Q: How does this 64-residue minibinder sit on its target, a YbaK/aminoacyl-tRNA synthetase-associated domain-containing protein from Actinomycetota?

Target: MSEERAVAAVAATGISYEVTRHGPVGSLAEAAAARGIEPRQLVKSLVVRRADDDFLFVLVPGDRTISWPKLRQLLGVSRLSMPDAAVALEATGYERGTITPFGSLRAWPVVVDERVDGTISLGGGAHGVGLTMAADDMVRVLDAQVADVSEPQ

Starting design: MKEKYEGLPKEAIKEVVEKLKKLLMMDVETALDSFDDYLEQNGPKNLSDFEKKVKEFIKDYEWF

Backbone model:
């Protein structure tokens, strides 16, 4: 059901993409290996809260993490938080580990770290499902803001 | 420390912050803001309930 939403959303954009499926994995490195990609190509989709009912997606390479000072500066805010799984599910319709901006129940702004490039894999709305596409296509169809918002992990 | 935390055990708040830092998900400021949001929705009824809420909050972020 949530996978169907994610796949339908990316399909509707008309970009080239591939759905990758694999069994349970215990880490980002294992997920990347199962998808046949490097950890940095597995792009994390993180839900960030600016205020009550005001969320955004922040996409960063798998081997990096959000730089909160850079993100606060980009957004012009002094306060950001990460919602718990129940709140994130309500805001997006996706469980932790499956989150993707594609097919989110509500449209939230998307920020993509500038180091996201080339061929990348996103969550596909279900555990063990990835969506592989070109980063440039992803940024275009999501109308994403690209910025320096990450730091090494 | 934020005004909202003045009635809560300071040691438990520090423990939340330190565990969230170890997970490498958030800086101290964002960890405190995330916990504050969680408590506004799930506020503790007593000290025992507070300790349970801390463990639940930390567990939610253990794999991210």
């Amino acid at each position: 059901m949530s996978e169907e939403r994610a796949v339908a959303a990316v399909a509707a954009t008309g970009i080239s993409y591939e759905v990758t499926r694999h069994g349970p994995v215990g880490s980002l490195a294992e997920a990347a290996a199962a998808r046949g990609i490097e950890p940095r190509q597995l792009v994390k989709s993180l839900v960030v809260r600016r205020a009550d009912d005001d969320f955004l997606f922040v996409l960063v390479p798998g081997d990096r993490t959000i730089s909160w000072p850079k993100l606060r500066q980009l957004l012009g805010v002094s306060r950001l938080s990460m919602p718990d799984a129940a709140v994130a599910l309500e805001a997006t319709g996706y469980e932790r580990g499956t989150i993707t901006p594609f097919g989110s129940l509500r449209a939230w702004p998307v920020v993509v770290d500038e180091r996201v490039d080339g061929t990348i894999s996103l969550g596909g709305g279900a555990h063990g499902v990835g969506l592989t596409m070109a980063a440039d296509d992803m940024v275009r169809v999501l109308d994403a803001q690209v910025a320096d918002v990450s730091e090494p992990q | 420390m934020k005004e909202k935390y003045e009635g809560l055990p300071k040691e438990a708040i520090k423990e939340v912050v330190e565990k969230l830092k170890k997970l490498l998900m958030m800086d101290v400021e964002t960890a405190l803001d995330s916990f504050d949001d969680y408590l506004e929705q799930n506020g503790p009824k007593n000290l025992s309930d507070f300790e349970k809420k801390v463990k639940e909050f930390i567990k939610d972020y253990e794999w991210f």

A: The binder's second helix and the loop before it lie against the target's W68 and M82, with acidic side chains meeting its R49, R72 and R79. On the third helix, binder D60 and Y61 reach the target's M82 to A85 stretch and R96. All structures and binding outcomes here are computed, not measured.

Q: Assume T30W is introduced into the binder. Is binding predicted to drop?

A: Yes, it is predicted to drop. T30, on the second helix, rests against target W68 and S81 and hydrogen-bonds to R72. The mutant has no reliable placement, perhaps because tryptophan is too bulky there. The starting design remains the reference, the best so far, which each mutant builds on and is compared with.

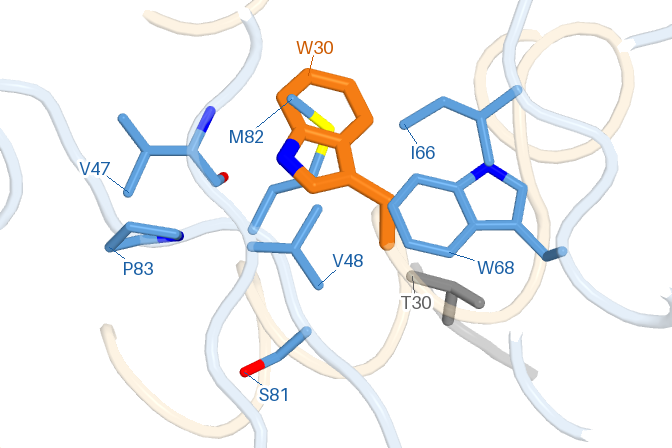
T30W overlaid on the earlier pose near target W68 and S81, with the old side chain gray, the new one orange and target residues blue. Throughout, dashed lines are the polar contacts of just the one model drawn; the text follows the consensus of the predictions, so the two can differ.

Q: Imagine a version differing only by D27N. How does its affinity compare?

A: Predicted affinity is lower. The binder's loop residue D27 touches target W68 and forms a salt bridge with R72. Asparagine keeps the size but removes the charge, and the pose becomes uncertain, suggesting that the charge matters.

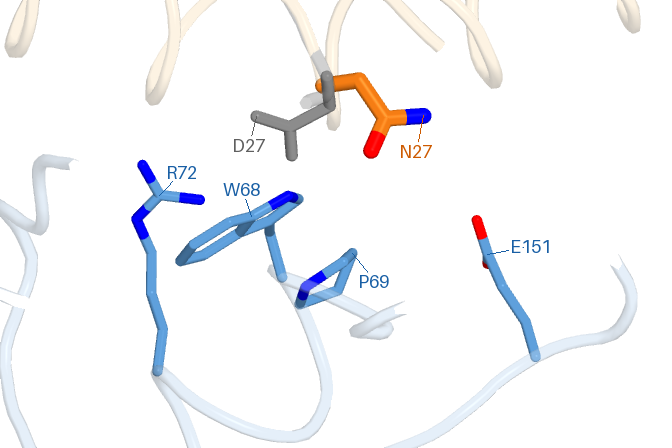
D27N beside target W68 and R72.

Q: Tell me plainly whether S34R helps or harms.

A: It harms predicted binding. S34, on the second helix, hydrogen-bonds to the backbone of target M82. Arginine probably cannot fit so close to the main chain, and no dependable pose emerges.

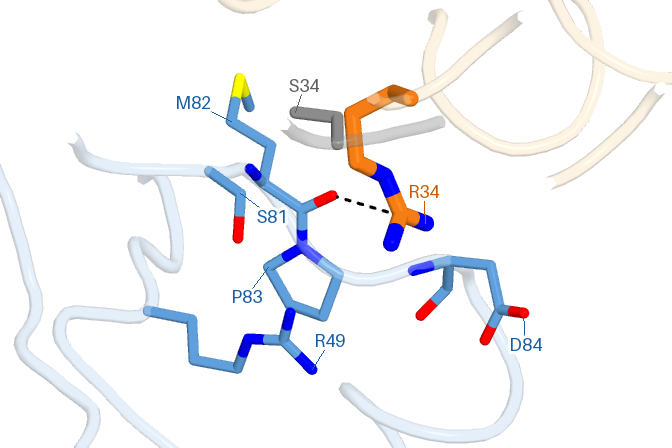
S34R near target S81, M82 and P83.

Q: With M26L, is binding predicted to fall?

A: No, it is predicted to stay about level, so the replacement is not kept. Leucine covers target W68 and M82 from the binder's loop much as methionine does. Binder M25 loses its backbone hydrogen bond to target W68, while binder Y61 gains packing against target D84.

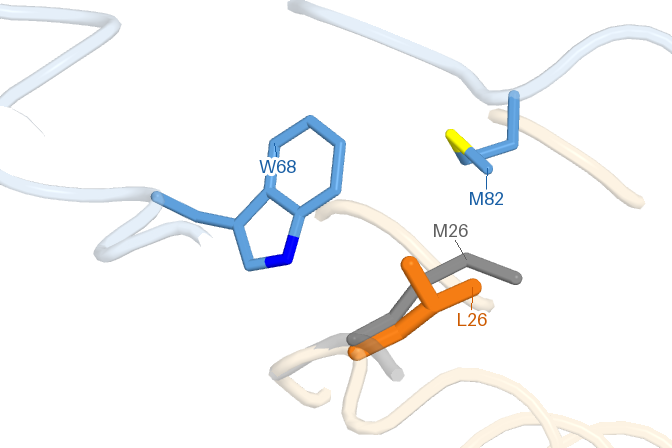
M26L with target W68 and M82.

Q: How does a mutant carrying Q41K compare?

A: It has higher predicted affinity and becomes the reference. On the second helix, glutamine only grazes target V87, whereas lysine packs against it. Lysine's long hydrocarbon stem may suit that nonpolar side chain.

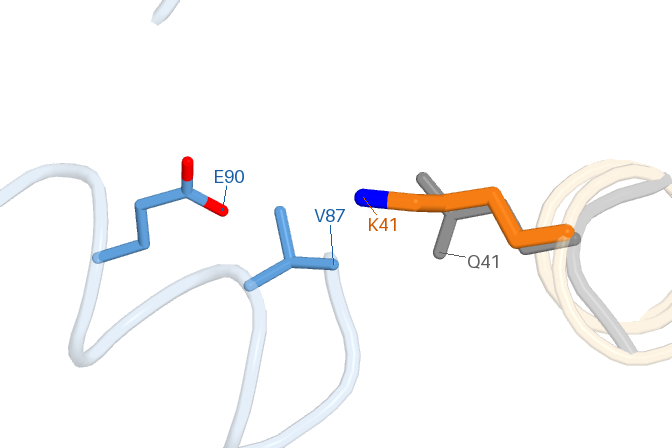
Q41K near target V87 and E90.

Q: Does M26W help or harm?

A: It is predicted to harm. M26 nestles against target W68 and M82, but with tryptophan the binder cannot be placed confidently. Since leucine is tolerated, the likely problem is bulk.

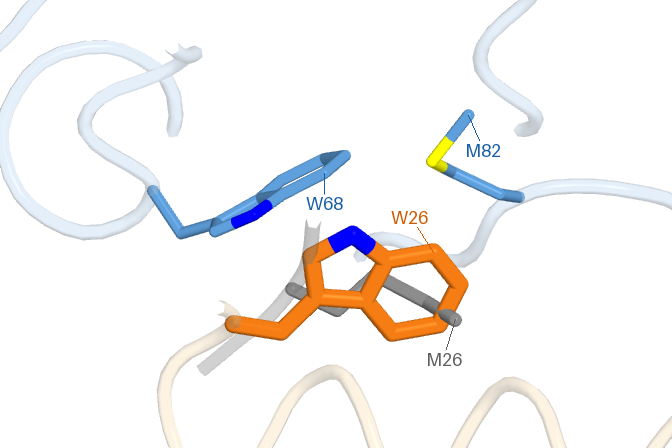
M26W beside target W68 and M82.

Q: Suppose D37E is introduced. Is binding expected to weaken?

A: Yes, it is expected to weaken. D37, on the second helix, forms salt bridges with target R49 and R79 and a hydrogen bond with S81. Glutamate keeps R49 and S81 but loses R79. That arginine also loses its salt bridge with binder D36 and its backbone hydrogen bond with binder D33, and binder L24 loses its bond to target T65. The extra length may nudge neighboring contacts out of line.

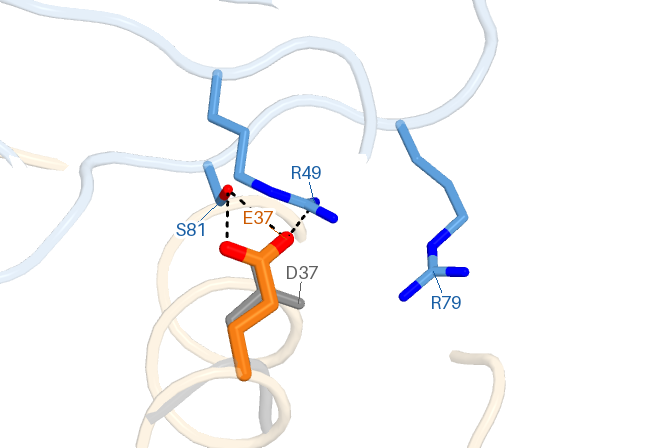
D37E among target R49, R79 and S81.

Q: Picture the reference with only L24Q changed. Where does its affinity stand?

A: Higher, by prediction, so L24Q joins Q41K in the reference. L24, on the first helix, makes a backbone hydrogen bond to target T65, which glutamine merely brushes. Binder Y61 also stops packing against target R96, and binder D60 comes near the like-charged target D84. These contacts do not explain the gain.

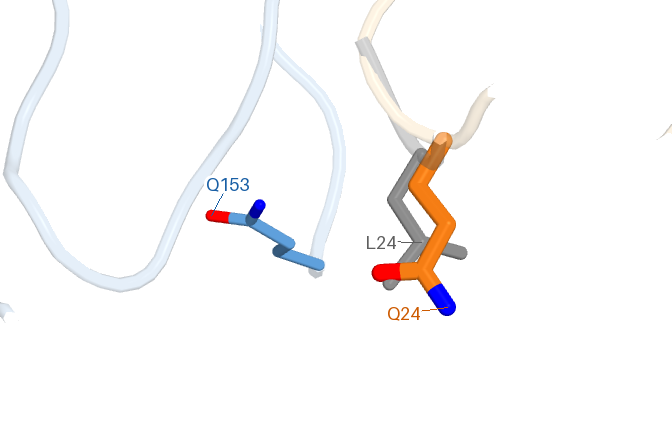
L24Q with target Q153.

Q: Is S34Y a help or a harm?

A: A large predicted harm. In place of serine's hydrogen bond to the target's M82 backbone, there is no trustworthy pose at all. As with arginine, crowding is the likely cause.

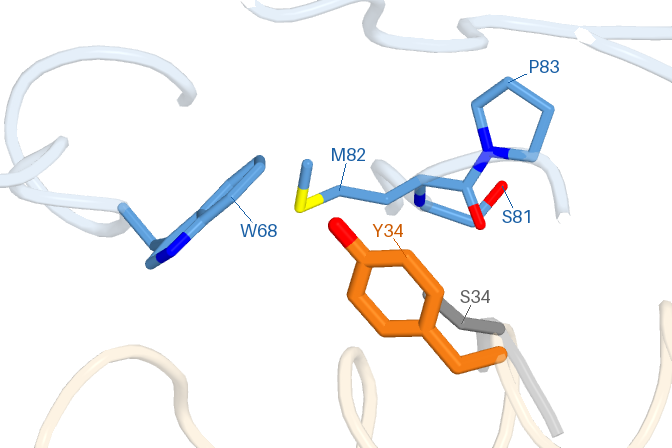
S34Y overlaid on the earlier pose near target W68, S81 and M82.

Q: Assume Y61L is made. Does predicted binding drop?

A: Yes, it drops in the prediction. Y61, on the third helix, lies against target M82 and hydrogen-bonds to the backbone of M82, P83 and D84. Leucine has no polar group for those bonds and only skims target R96. Binder Q24 gains a backbone bond to target T65 and binder D60 moves clear of target D84, apparently without making up the loss.

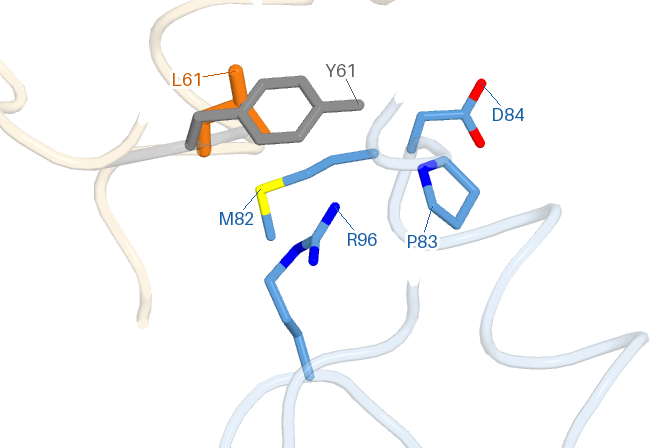
Y61L near target M82, P83, D84 and R96.

Q: How does a version with D60Q compare?

A: Predicted affinity is roughly unchanged, and the reference stays. Like aspartate at this third-helix position, glutamine touches target D84 and hydrogen-bonds to the A85 backbone. It gives up packing on A85 and its salt bridge and backbone bond with R96. Relief from the like charge of D84 may compensate, as may new packing by binder W63 on target L46 and binder F64 on target G26 and S27.

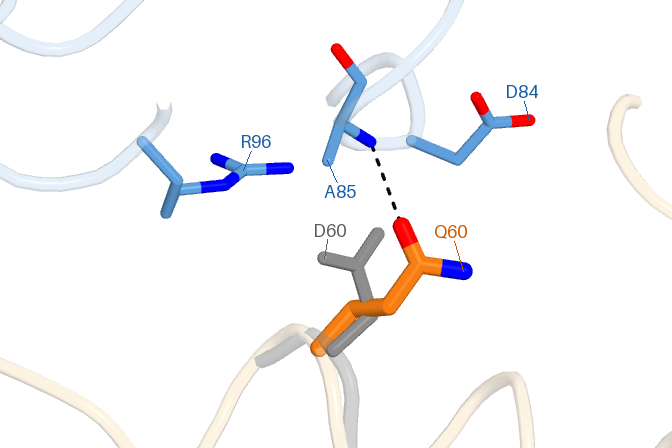
D60Q beside target D84, A85 and R96.

Q: Plainly, does Y61R help or harm?

A: It harms modelled binding. Arginine keeps the hydrogen bonds to the target's M82 and P83 backbone but loses the one to D84, and packs against D84 instead of M82. Taken with leucine, this suggests that the site prefers tyrosine's combination of ring and hydroxyl.

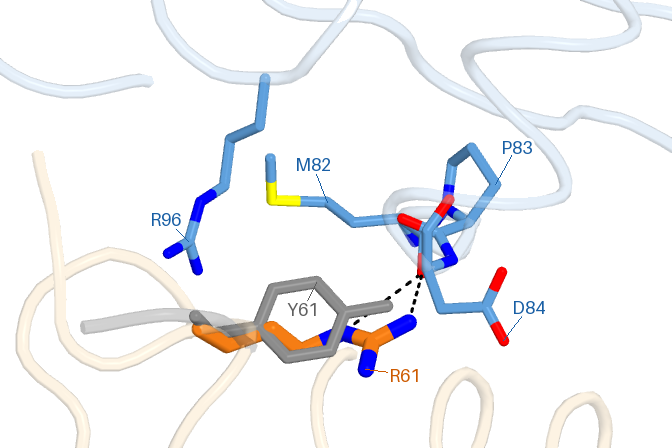
Y61R with target M82, P83 and D84.

Q: If D27L is introduced, is binding predicted to decline?

A: Yes, a steep decline is predicted. Leucine cannot reproduce aspartate's salt bridge to target R72, and the binder's position is left unresolved. A nonpolar side chain seems a poor substitute, even beside target W68.

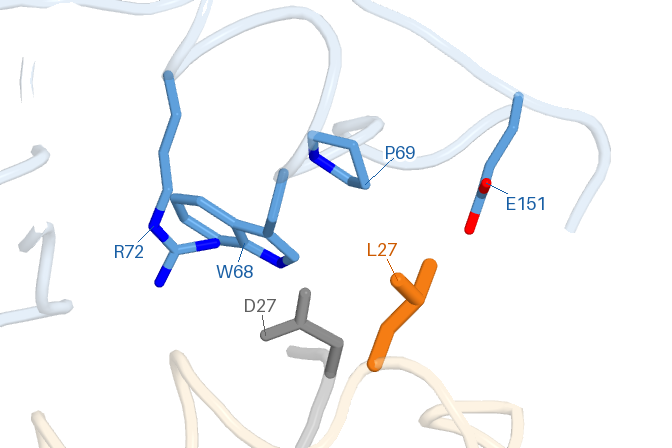
D27L near target W68, P69 and R72.

Q: Imagine D37W as the only difference. What happens to affinity?

A: Computed affinity is comparable, so D37 stays. Tryptophan forfeits the salt bridges to target R49 and R79, yet still leans on R49, hydrogen-bonds to S81 and newly reaches A51 and D52. Binder D33 loses its backbone bond to target R79. The added packing, which glutamate lacks, may offset these losses.

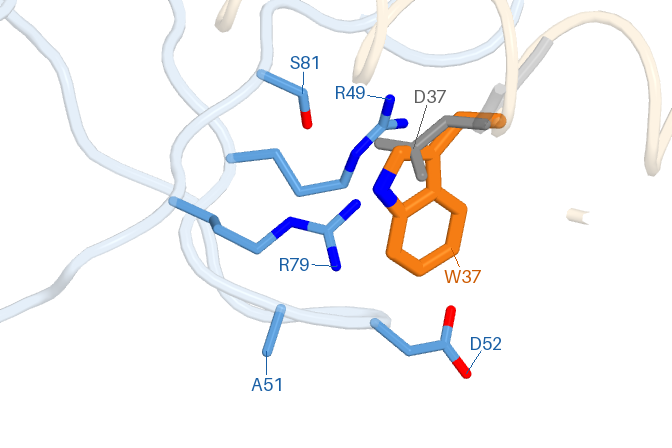
D37W among target R49, A51, D52 and S81.

Q: Does D27E help binding or hurt it?

A: It is predicted to hurt. Glutamate retains the contact with target W68 and the salt bridge to R72, and binder Y61 gains packing on target D84, so the contacts offer no clear reason. Considering asparagine and leucine too, the position may need both aspartate's charge and its short reach.

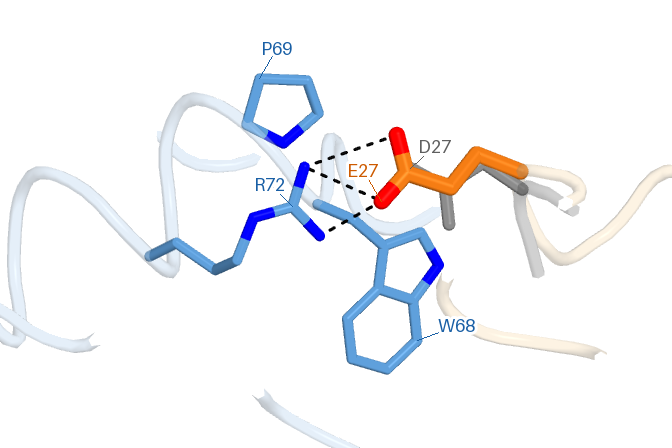
D27E beside target W68, P69 and R72.

Q: Suppose the replacement is M25G. Is binding predicted to drop?

A: No, it is predicted to rise, and M25G enters the reference. In the binder's loop, M25 packs against target M82 and makes a backbone hydrogen bond to W68. Glycine only lightly touches target T65, I66, W68 and E151. However, binder Q24 gains a backbone bond to target T65, and binder W63 and F64 gain packing on target L46 and V25, respectively. A more flexible loop may let the rest settle better.

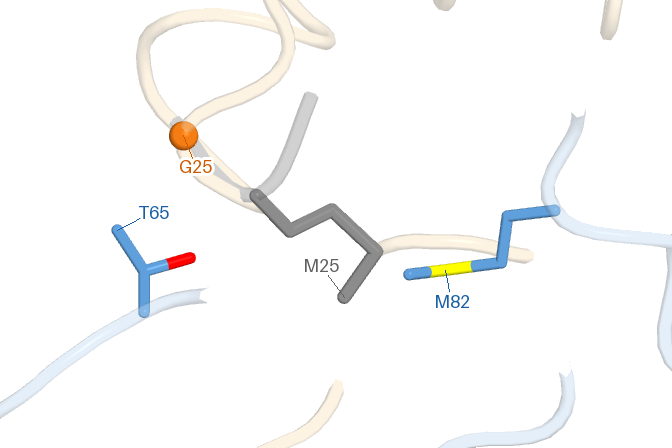
M25G near target T65 and M82.

Q: How does a D60W mutant compare with that reference?

A: Its predicted affinity is far lower. Tryptophan still contacts target D84 and A85 and keeps the backbone bond to R96, but loses the R96 salt bridge and the A85 hydrogen bond. Binder W63 and F64 also come away from target L46 and G26. Because glutamine manages without the salt bridge, the lost hydrogen bond or the added bulk is the likelier cause.

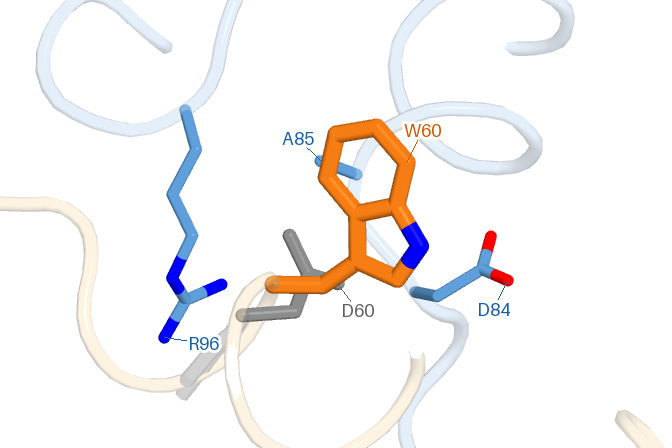
D60W with target D84, A85 and R96.

Q: Tell me whether S34E helps or harms.

A: It harms predicted binding severely. Serine bonds to the target's M82 backbone, whereas glutamate yields no convincing arrangement. Positive, aromatic and negative replacements all fare worse here, which points to limited room.

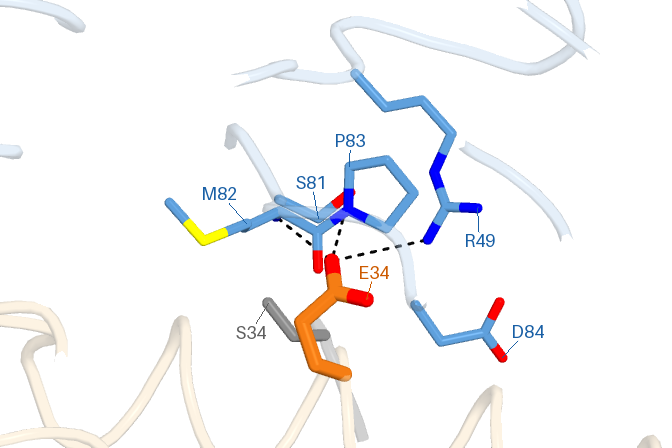
S34E near target S81, M82 and D84.

Q: Which design is best overall?

A: The one carrying L24Q, M25G and Q41K. It is predicted to bind far better than the start, with a confidently modelled interface.

Its sequence: MKEKYEGLPKEAIKEVVEKLKKLQGMDVETALDSFDDYLEKNGPKNLSDFEKKVKEFIKDYEWF

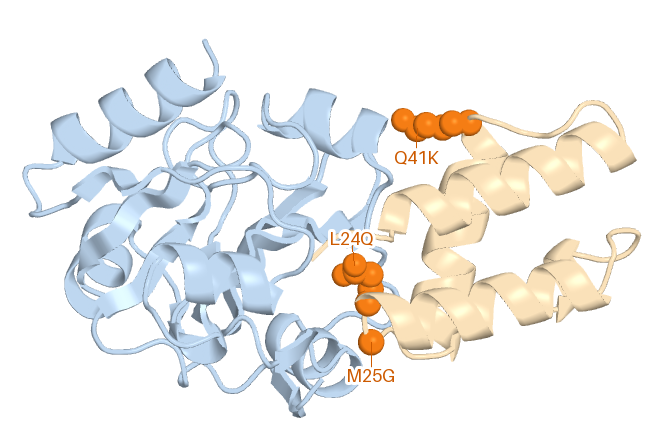
The final complex, with the target pale blue, the binder pale orange and the replacements L24Q, M25G and Q41K as orange spheres.

Q: What does this target want from a binder?

A: The predictions favor modestly sized side chains against the target's W68, S81 and M82: methionine or leucine at binder position 26, threonine at 30 and serine at 34. They favor aspartate at 27 facing target R72. Binder E29, D33 and D36 also pair with target arginines, though no mutant tests them. Position 37 accepts aspartate's salt bridges or tryptophan's broader packing.

Along the target's M82 to A85 backbone, the predictions favor hydrogen-bonding partners: tyrosine at binder position 61, and aspartate or glutamine at 60. Around that core they prefer glutamine at 24, glycine at 25 and lysine at 41. They argue against bulky replacements at 26, 30, 34 and 60, removing the charge at 27, lengthening aspartate to glutamate at 27 or 37, and giving up the tyrosine at 61.